# Reading a helix-and-loop epitope: an antibody Fv against a DUF721 domain

The target is a DUF721 domain-containing protein from Candidatus Curtissbacteria. The site is a chemical patchwork: helices and loops present greasy side chains right beside acids and bases. A binder must bury the greasy parts without setting like charges against each other or stranding polar groups. Which side chains manage that, and where?

Every structure and outcome here is computed; nothing has been measured at the bench. Numbering runs sequentially along each chain. H: and L: mark the binder's heavy and light chains, and residues without a prefix belong to the target.

Target sequence: MFTRIGSILKTTPGGRRNSGSFLALQVRQAAKGILDKILNDYPEDFAKKVKVKTFKGGVLTVVAPQLMSAELHMRSSGLKKDINKVLGNKLVNGIRFKSS

Starting Fv, the first parent: VH: EVQLQESGPGLVQPSQSLSITCTVSGFSLTSYGIHWVRQSPGKGLEWLGVILSKDFKIYNAAFISRLSISKDNSKSQVFFKMNSLQTNDTAIYFCVRSDTKSFRLDYWGQGTLVTVSA VL: DVLMTQTPLSLPVSLGDQASISCRSSQTLLDSDGSSSLEWYLQKPGQSPKLLIYKASNRASGVPDRFSGSGSGTDFTLKISRVEAADLGVYYCFQSFDNSLTFGGGTKLEIK

Computed backbone of the complex, before any changes:
């Protein structure tokens, strides 16, 4: 059971609607949580190198080892769906993967 | 005791597909990744790919267009399939376990020789 | 891809000699924690490879202390302080860092 992030944002007083850095932090934290569940399959030394770097313009940037990029890219639609589900709103429109 | 054993066809004709079964014992495929490595006189040891404990697969880029790895956890079997074989694919093929911290290749099968010849 | 270059290709020795084998990677294997993801394997005649050294310098279980690994980043060395007949075979370095996994070309340790 979880409270959708979108519900929390709706109850926030005005002025905070334009706080892009607060929203980006919440999106990155949700993304990290979802990624960690997938990364269980990888050896610890590789999983620890995956980092959620930025969220800007609806696009989430994730840094990961090169050998993981193909799987993470293939799963990008599922990752977006799961992240947006945790957030309670369709905030993530794309995910970009960069090699670490 | 940890064991891996490959079972393959021995002889394959050019352009045909290769299928090898790796049967494991002493551990669960739900806990460990299984790699495929081959050894040939011309290229030595080559890493081909891995299937991780939860079925994610990583392939060597040079083989990704013709290689497929799958498994059946309940049978303790990993399946290797490579299409469009040529004579330079003649090699000993190994299945190999890696540990849970890294891609350290800790237990190797005995290998199975595959000869590609008309 | 990370190219792993081993030298020499063949290393003739007498029993009891010290042997030294070099491995160089085309890219750094150094992780942020200071370790290097470089392994050494020995393949004895007629056998499968067996792990000797992991993370450049750590001996695997059951490996005698006459084997030692050193180096960091791109340049690595395996030393055998007193070669025994059981040590003969082909030594391979292997990178398991964040690129495609690759082996060196091998170094054959053989009797003069």
């Amino acid at each position: 059971m979880f409270t959708r992030i979108g519900s929390i944002l709706k109850t926030t007083p005005g002025g905070r609607r334009n706080s892009g850095s607060f929203l980006a932090l919440q999106v990155r934290q949700a993304a990290k949580g979802i990624l960690d569940k997938i990364l269980n399959d990888y050896p610890e030394d590789f999983a620890k190198k995956v980092k959620v770097k930025t969220f800007k313009g609806g696009v989430l940037t994730v840094v990961a080892p090169q050998l993981m990029s193909a799987e993470l890219h293939m799963r990008s639609s599922g990752l977006k769906k799961d992240i947006n589900k945790v957030l309670g709103n369709k905030l993530v429109n794309g995910i970009r993967f960069k090699s670490s | 005791e940890v064991q891996l054993q490959e079972s393959g066809p021995g002889l394959v004709q050019p352009s045909q597909s290769l299928s090898i079964t790796c049967t494991v014992s002493g551990f669960s495929l739900t806990s460990y990744g299984i790699h495929w490595v081959r050894q040939s006189p011309g290229k030595g040891l080559e890493w081909l790919g891995v299937i991780l404990s939860k079925d994610f697969k990583i392939y060597n880029a040079a083989f990704i267009s013709r290689l497929s790895i799958s498994k059946d956890n309940s049978k303790s079997q990993v399946f290797f399939k490579m299409n469009s074989l040529q004579t330079n694919d003649t090699a000993i093929y190994f299945c190999v376990r890696s540990d849970t911290k890294s891609f350290r290749l800790d237990y190797w099968g005995q290998g199975t020789l595959v000869t590609v010849s008309a | 891809d990370v190219l792993m270059t081993q030298t020499p290709l063949s290393l003739p020795v007498s029993l009891g000699d010290q042997a030294s084998i070099s491995c160089r990677s085309s890219q750094t294997l150094l992780d942020s924690d200071g370790s290097s993801s470089l392994e050494w394997y020995l393949q004895k005649p007629g056998q499968s490879p067996k792990l000797l050294i992991y993370k450049a310098s750590n001996r695997a279980s059951g490996v005698p202390d006459r084997f030692s690994g050193s180096g960091s980043g791109t340049d690595f060395t395996l030393k055998i302080s007193r070669v025994e007949a059981a040590d003969l075979g082909v030594y391979y370095c292997f990178q398991s860092f964040d690129n495609s996994l690759t082996f060196g070309g091998g170094t054959k340790l053989e009797i003069k």

## The first light-chain loop and the heavy-chain tip

Problem: L:Asp31 sits in CDR-L1. What happens when L:Asp31Asn removes its negative charge but keeps its polarity and approximate size?

Solution: The mutation is predicted to be advantageous, and it becomes the new parent. The starting design has no reliable predicted pose, so its old contacts cannot be read. In the new model, L:Asn31 rests against target Asp45. Losing a negative charge beside an acid probably eases repulsion.

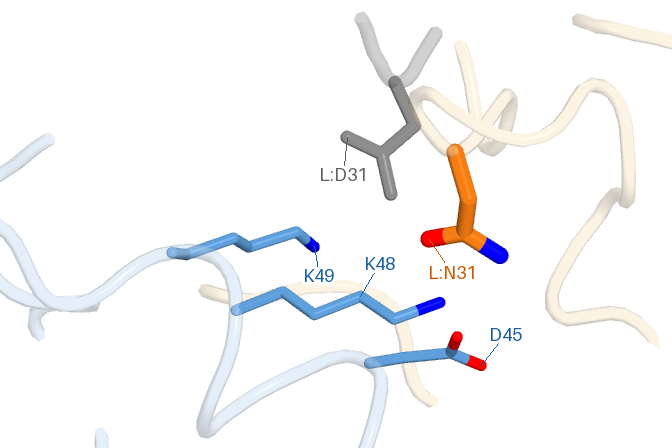
L:Asp31Asn, with the old side chain in gray, the new one in orange and target Asp45, Lys48 and Lys49 in blue. Here and below, any dashes link polar atoms that lie close in one sampled model; only those that persist from model to model count as bonds in the text.

Problem: H:Phe103 lies in CDR-H3. Can H:Phe103Leu, greasy but smaller and not aromatic, do the same job?

Solution: This step is predicted to be damaging, so the parent stays. There, H:Phe103 lies against target Pro43 and Phe46; with leucine, the model no longer settles on a docked arrangement. The likely loss is the broad aromatic surface.

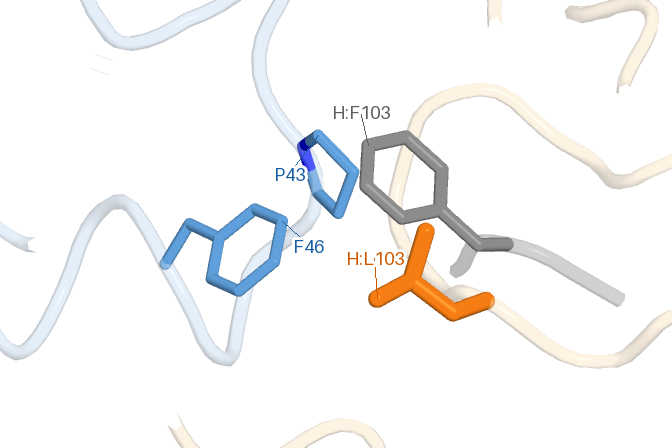
H:Phe103Leu beside target Pro43 and Phe46.

## The second heavy-chain loop

Problem: H:Leu52 is in CDR-H2. Would the much larger aromatic of H:Leu52Trp cover more of the target?

Solution: Predicted to be damaging, the mutation is dropped. The parent's leucine nestles against target Asp41 and Tyr42, while the tryptophan variant has no dependable pose. Tryptophan's bulk may simply not fit here.

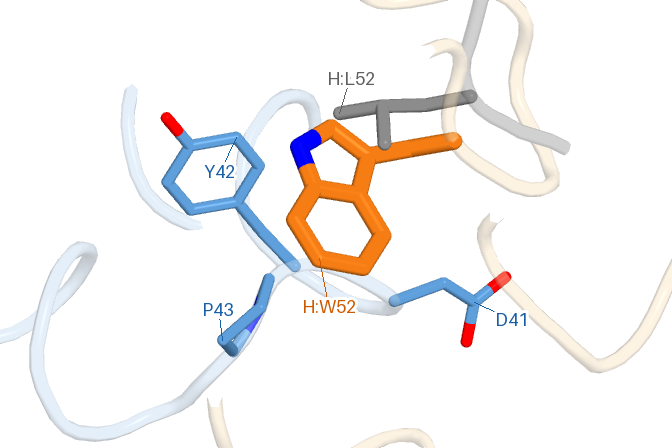
H:Leu52Trp beside target Asp41, Tyr42 and Pro43.

Problem: Two positions along the same loop, H:Lys54Pro swaps a long, charged side chain for a rigid ring. Does the loop accept it?

Solution: No: the mutation is predicted to be damaging, and the parent is kept. H:Lys54 hydrogen-bonds to target Asn40 through its side chain and to Asp41 through its backbone, and also lies against Asp41. No trustworthy pose remains with proline, which cannot replace lysine's charge or its side-chain hydrogen bond.

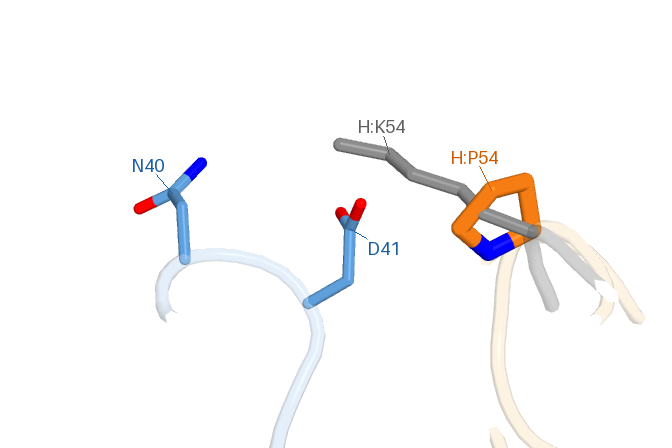
H:Lys54Pro beside target Asn40 and Asp41.

## Where the second heavy-chain loop meets the light chain

Problem: Three mutations arrive together: H:Ile58Leu in CDR-H2, with L:Asp98Met and L:Leu101Glu in CDR-L3. One reshapes a greasy side chain, one removes a charge and one adds a charge. What is the net effect?

Solution: The set is predicted to be damaging, and the parent stands. In it, H:Ile58 contacts target Tyr42 and Leu67, L:Asp98 touches Pro65, and L:Leu101 meets Leu67. The variant's pose is unreliable. A charge replacing leucine near Leu67 is a plausible culprit, but the step cannot separate the three.

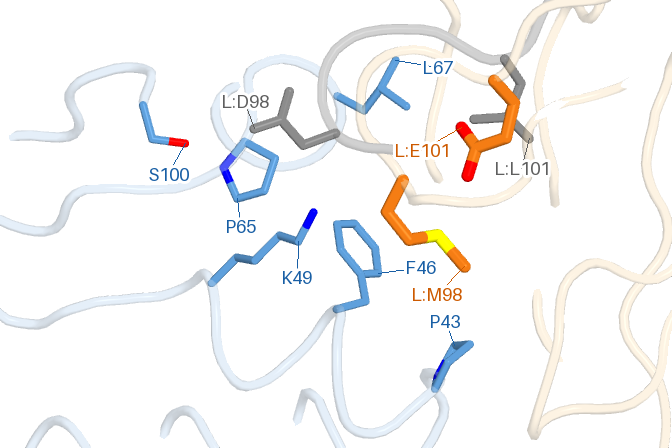
L:Asp98Met and L:Leu101Glu near target Pro43, Phe46, Lys49, Pro65, Leu67 and Ser100.

Problem: Back in CDR-L1, L:Asn31Phe trades a small polar side chain for a large aromatic one. Does position 31 welcome it?

Solution: The change is predicted to be damaging and is not carried forward. The parent's asparagine sits against target Asp45; the phenylalanine variant yields no firm pose. Both residues are neutral, so charge alone does not decide this position; size or lost polarity probably matters too.

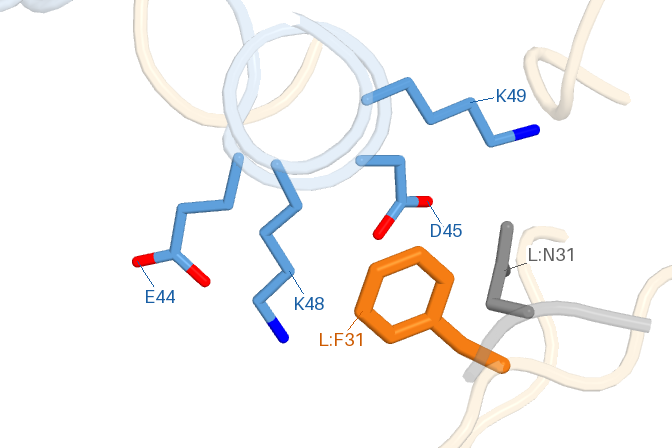
L:Asn31Phe near target Glu44, Asp45, Lys48 and Lys49.

Problem: L:Ser96Gly strips a small CDR-L3 side chain down to hydrogen. Is so little missed?

Solution: It is predicted to be damaging, and the parent remains. L:Ser96 only grazes target Phe46, yet the glycine variant loses its well-defined pose. The contacts do not explain why.

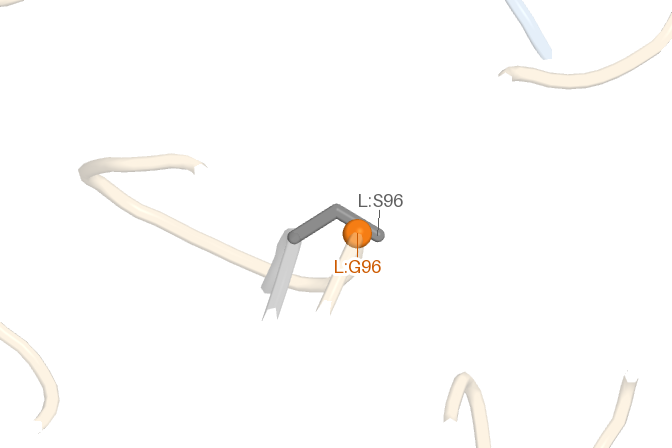
L:Ser96Gly, with no target residue close enough to be drawn.

Problem: Another trio shortens side chains: H:Leu52Ala and H:Asp55Ser in CDR-H2, and L:Asp98Ser in CDR-L3. Can the interface tolerate all three?

Solution: Together they are predicted to be damaging, leaving the parent in place. H:Leu52 contacts target Asp41 and Tyr42, H:Asp55 lightly brushes Asp41, Glu71 and Arg75, and L:Asp98 meets Pro65. The variant has no secure pose. Lost greasy surface at H:52 may contribute, but no single mutation can be blamed.

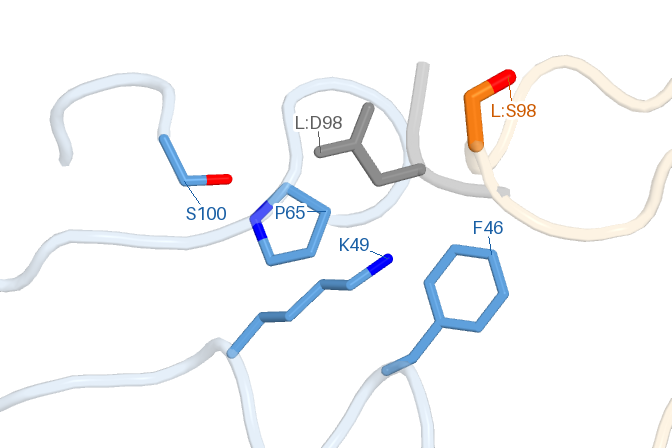
L:Asp98Ser, laid onto the earlier design's pose, near target Phe46, Lys49, Pro65 and Ser100.

## The centre of the second heavy-chain loop

Problem: H:Phe56 is at the middle of CDR-H2. H:Phe56Met replaces a flat, stiff ring with a slim, flexible chain. Is that a fair exchange?

Solution: It is predicted to be strongly advantageous, and the methionine design becomes the parent. Both residues lie against target Ile38, Asp41, Tyr42, Glu71 and Arg75, and methionine adds a backbone hydrogen bond to Asp41. Elsewhere, a backbone hydrogen bond from H:Lys101 to Glu44 and a salt bridge from L:Asp33 to Lys48 disappear. Methionine's flexibility may help it fit, though these contacts hardly account for so large a gain.

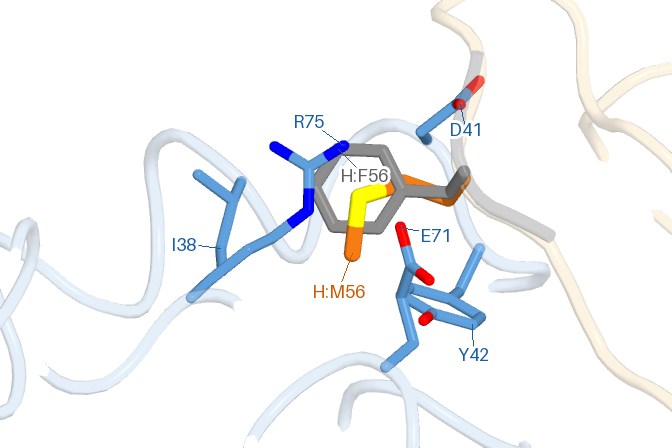
H:Phe56Met among target Ile38, Asp41, Tyr42, Glu71 and Arg75.

Problem: H:Leu52Val takes a little length from a greasy side chain. Is valine close enough to leucine?

Solution: The mutation is predicted to be severely damaging, so the parent is retained. Leucine's contacts with target Asp41 and Tyr42 give way to a variant without a credible pose. Since tryptophan also fails here, the position probably needs a side chain of about leucine's size and shape.

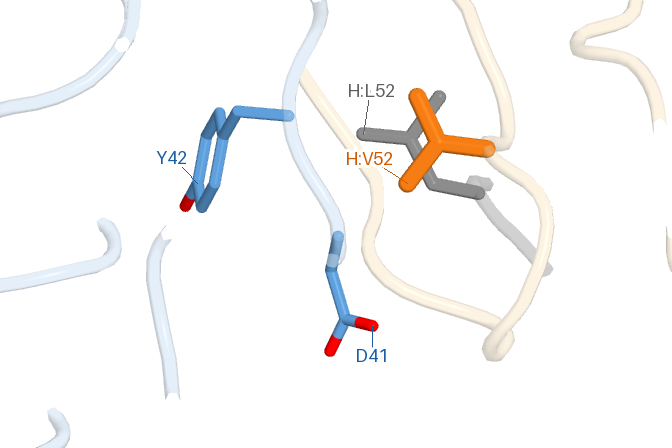
H:Leu52Val beside target Asp41 and Tyr42.

Problem: H:Ile58Leu, seen earlier within a trio, now comes alone. What does moving the branch point along the side chain do?

Solution: Alone, in the methionine parent, it is predicted to be advantageous and is carried forward. Isoleucine touches target Tyr42 and Leu67; leucine keeps both and reaches Met68. The backbone of L:Phe97 also gains a hydrogen bond to Lys49. The extra greasy contact is a reasonable explanation.

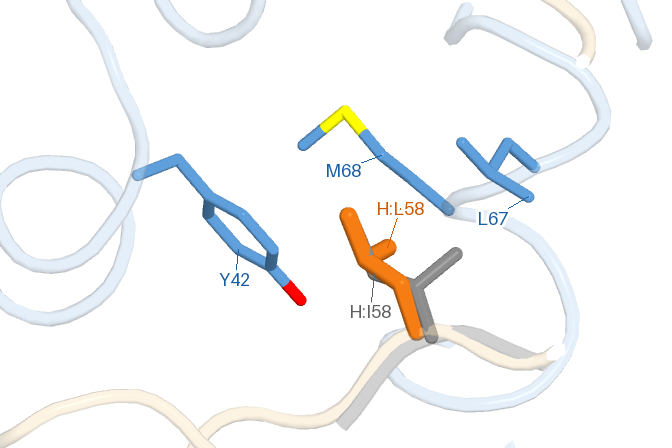
H:Ile58Leu beside target Tyr42, Leu67 and Met68.

## The third light-chain loop and its neighbours

Problem: L:Phe97 is in CDR-L3. Does L:Phe97Leu, still greasy but no longer aromatic, change much?

Solution: It is predicted to be tolerated, with no real change, and the parent stays. L:Phe97 lies against target Lys49 and hydrogen-bonds to it through its backbone. Leucine loses that bond and makes only faint contact with Phe46 and Lys49. Staying nonpolar may be enough here.

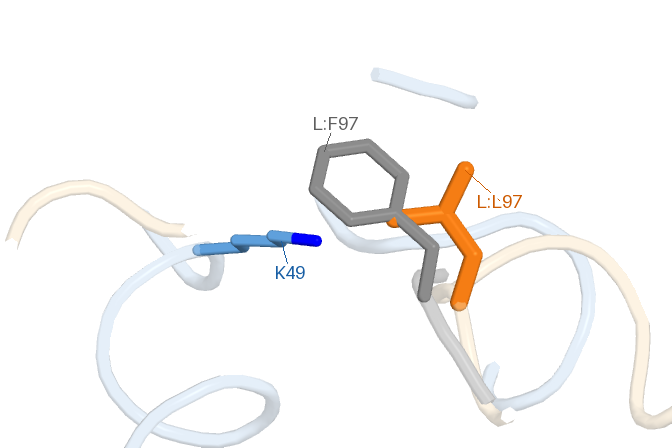
L:Phe97Leu beside target Lys49.

Problem: H:Asp55Gln removes a negative charge from CDR-H2 while keeping a polar side chain. Does the charge matter?

Solution: Apparently little: the mutation is predicted to be tolerated, about level with the parent, which is kept. The aspartate's hydrogen bonds to target Asp41 and Arg75 come from its backbone; glutamine keeps only the one to Asp41. Meanwhile H:Lys57 no longer sits close to the like-charged Arg75, which may offset the loss.

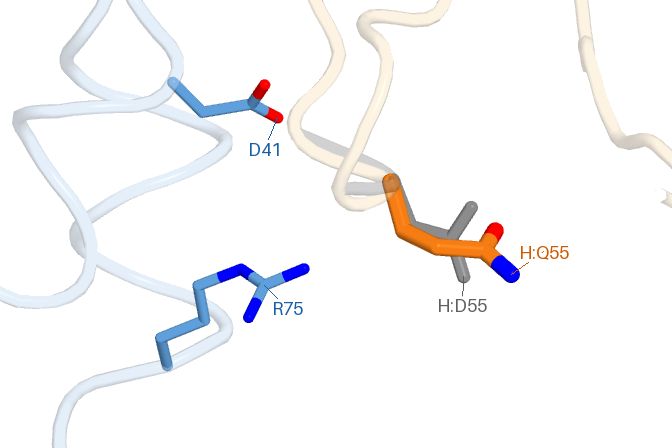
H:Asp55Gln beside target Asp41 and Arg75.

Problem: Three mutations again: H:Ser53Tyr in CDR-H2, with L:Asp98Asn and L:Asn99Asp in CDR-L3. The first adds an aromatic ring; the others move a negative charge one position along. How does the set fare?

Solution: The trio is predicted to be advantageous and becomes the parent. H:Ser53 hydrogen-bonds to target Asp41 through both backbone and side chain. H:Tyr53 keeps the backbone bond, lies against Asp41, and bonds through its side chain to the backbone of Asn40. At L:98, contacts with Lys49 and Pro65 shrink to a light brush with Phe46. At L:99, a side-chain bond to the backbone of Gln66 is replaced by bonds to the backbones of Leu67 and Met68, plus contact with Phe46, Pro65 and Leu67. The added contacts at H:53 and L:99 may outweigh those lost at L:98, but the mutations are not separated.

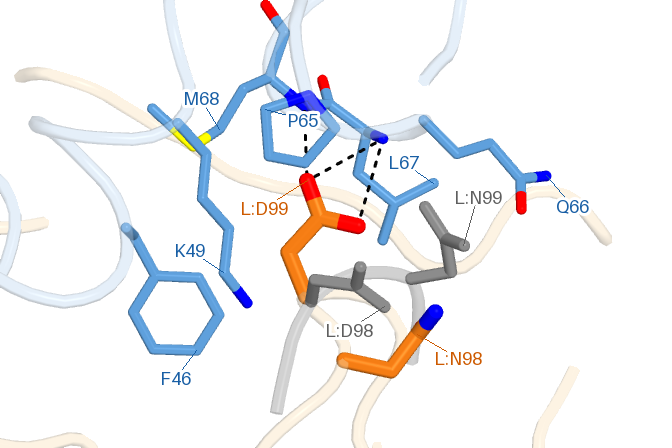
L:Asn99Asp and L:Asp98Asn near target Phe46, Lys49, Pro65, Gln66, Leu67 and Met68.

Problem: L:Phe97Glu places an acid near the basic target residue Lys49. Does opposite charge pay off?

Solution: It is predicted to be severely damaging, and the parent stays. The backbone hydrogen bond to Lys49 survives and a salt bridge to it forms. However, neighbouring L:Asp99 loses its contacts with Phe46 and Leu67 and its bond to the Leu67 backbone, gaining one to the Gln66 backbone. The new salt bridge probably does not repay that disruption.

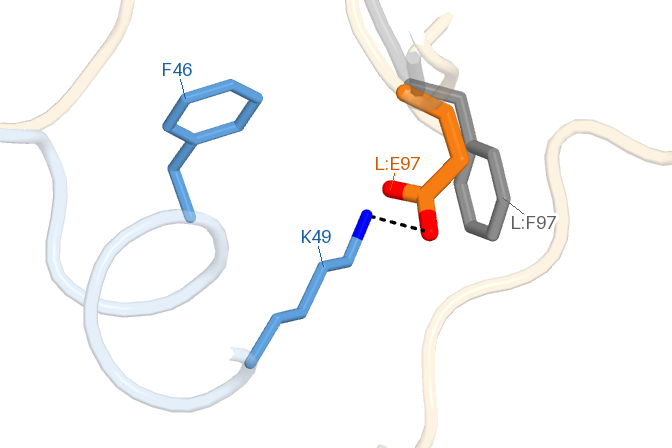
L:Phe97Glu beside target Phe46 and Lys49.

The last parent is therefore the overall best. It carries L:Asp31Asn, H:Phe56Met, H:Ile58Leu, H:Ser53Tyr, L:Asp98Asn and L:Asn99Asp, and is predicted to be far better than the start, with a confidently modelled interface.

Final Fv: VH: EVQLQESGPGLVQPSQSLSITCTVSGFSLTSYGIHWVRQSPGKGLEWLGVILYKDMKLYNAAFISRLSISKDNSKSQVFFKMNSLQTNDTAIYFCVRSDTKSFRLDYWGQGTLVTVSA VL: DVLMTQTPLSLPVSLGDQASISCRSSQTLLNSDGSSSLEWYLQKPGQSPKLLIYKASNRASGVPDRFSGSGSGTDFTLKISRVEAADLGVYYCFQSFNDSLTFGGGTKLEIK

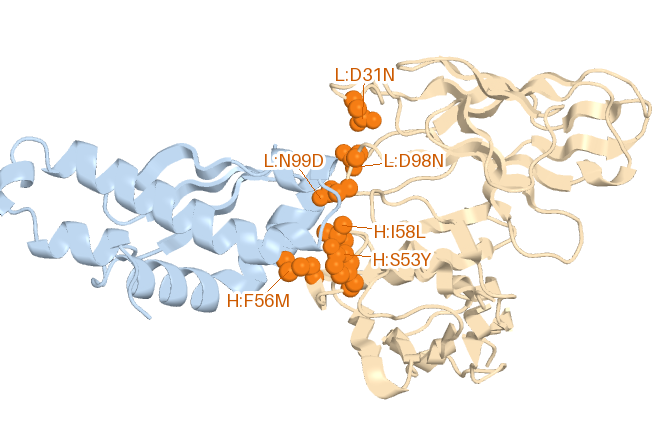
The whole final complex, with the target in pale blue, the binder in pale orange and the side chains that differ from the start as orange spheres.

## What this target wants from a binder

The predictions favor a CDR-H2 that fills the greasy ground around Tyr42 and Leu67 while bonding to Asn40 and Asp41. H:52 needs leucine: tryptophan and valine both fail alone. H:56 favors flexible methionine over phenylalanine, and H:58 favors leucine over isoleucine in the methionine parent. H:54 favors lysine over proline. H:55 accepts aspartate or glutamine.

At H:103, phenylalanine suits Pro43 and Phe46 better than leucine. In the light chain, position 31 favors small, neutral, polar asparagine near Asp45, and position 97 should stay nonpolar, even with Lys49 nearby. Serine is preferred to glycine at L:96, for reasons the contacts leave open.

Some lessons remain provisional. Tyrosine at H:53, asparagine at L:98 and aspartate at L:99 are supported only as a set, and the warning against glutamate at L:101 comes from a losing trio. Overall, the predictions advise against misfit bulk or lost greasy surface at H:52, and against trusting a new salt bridge to make up for contacts lost beside it.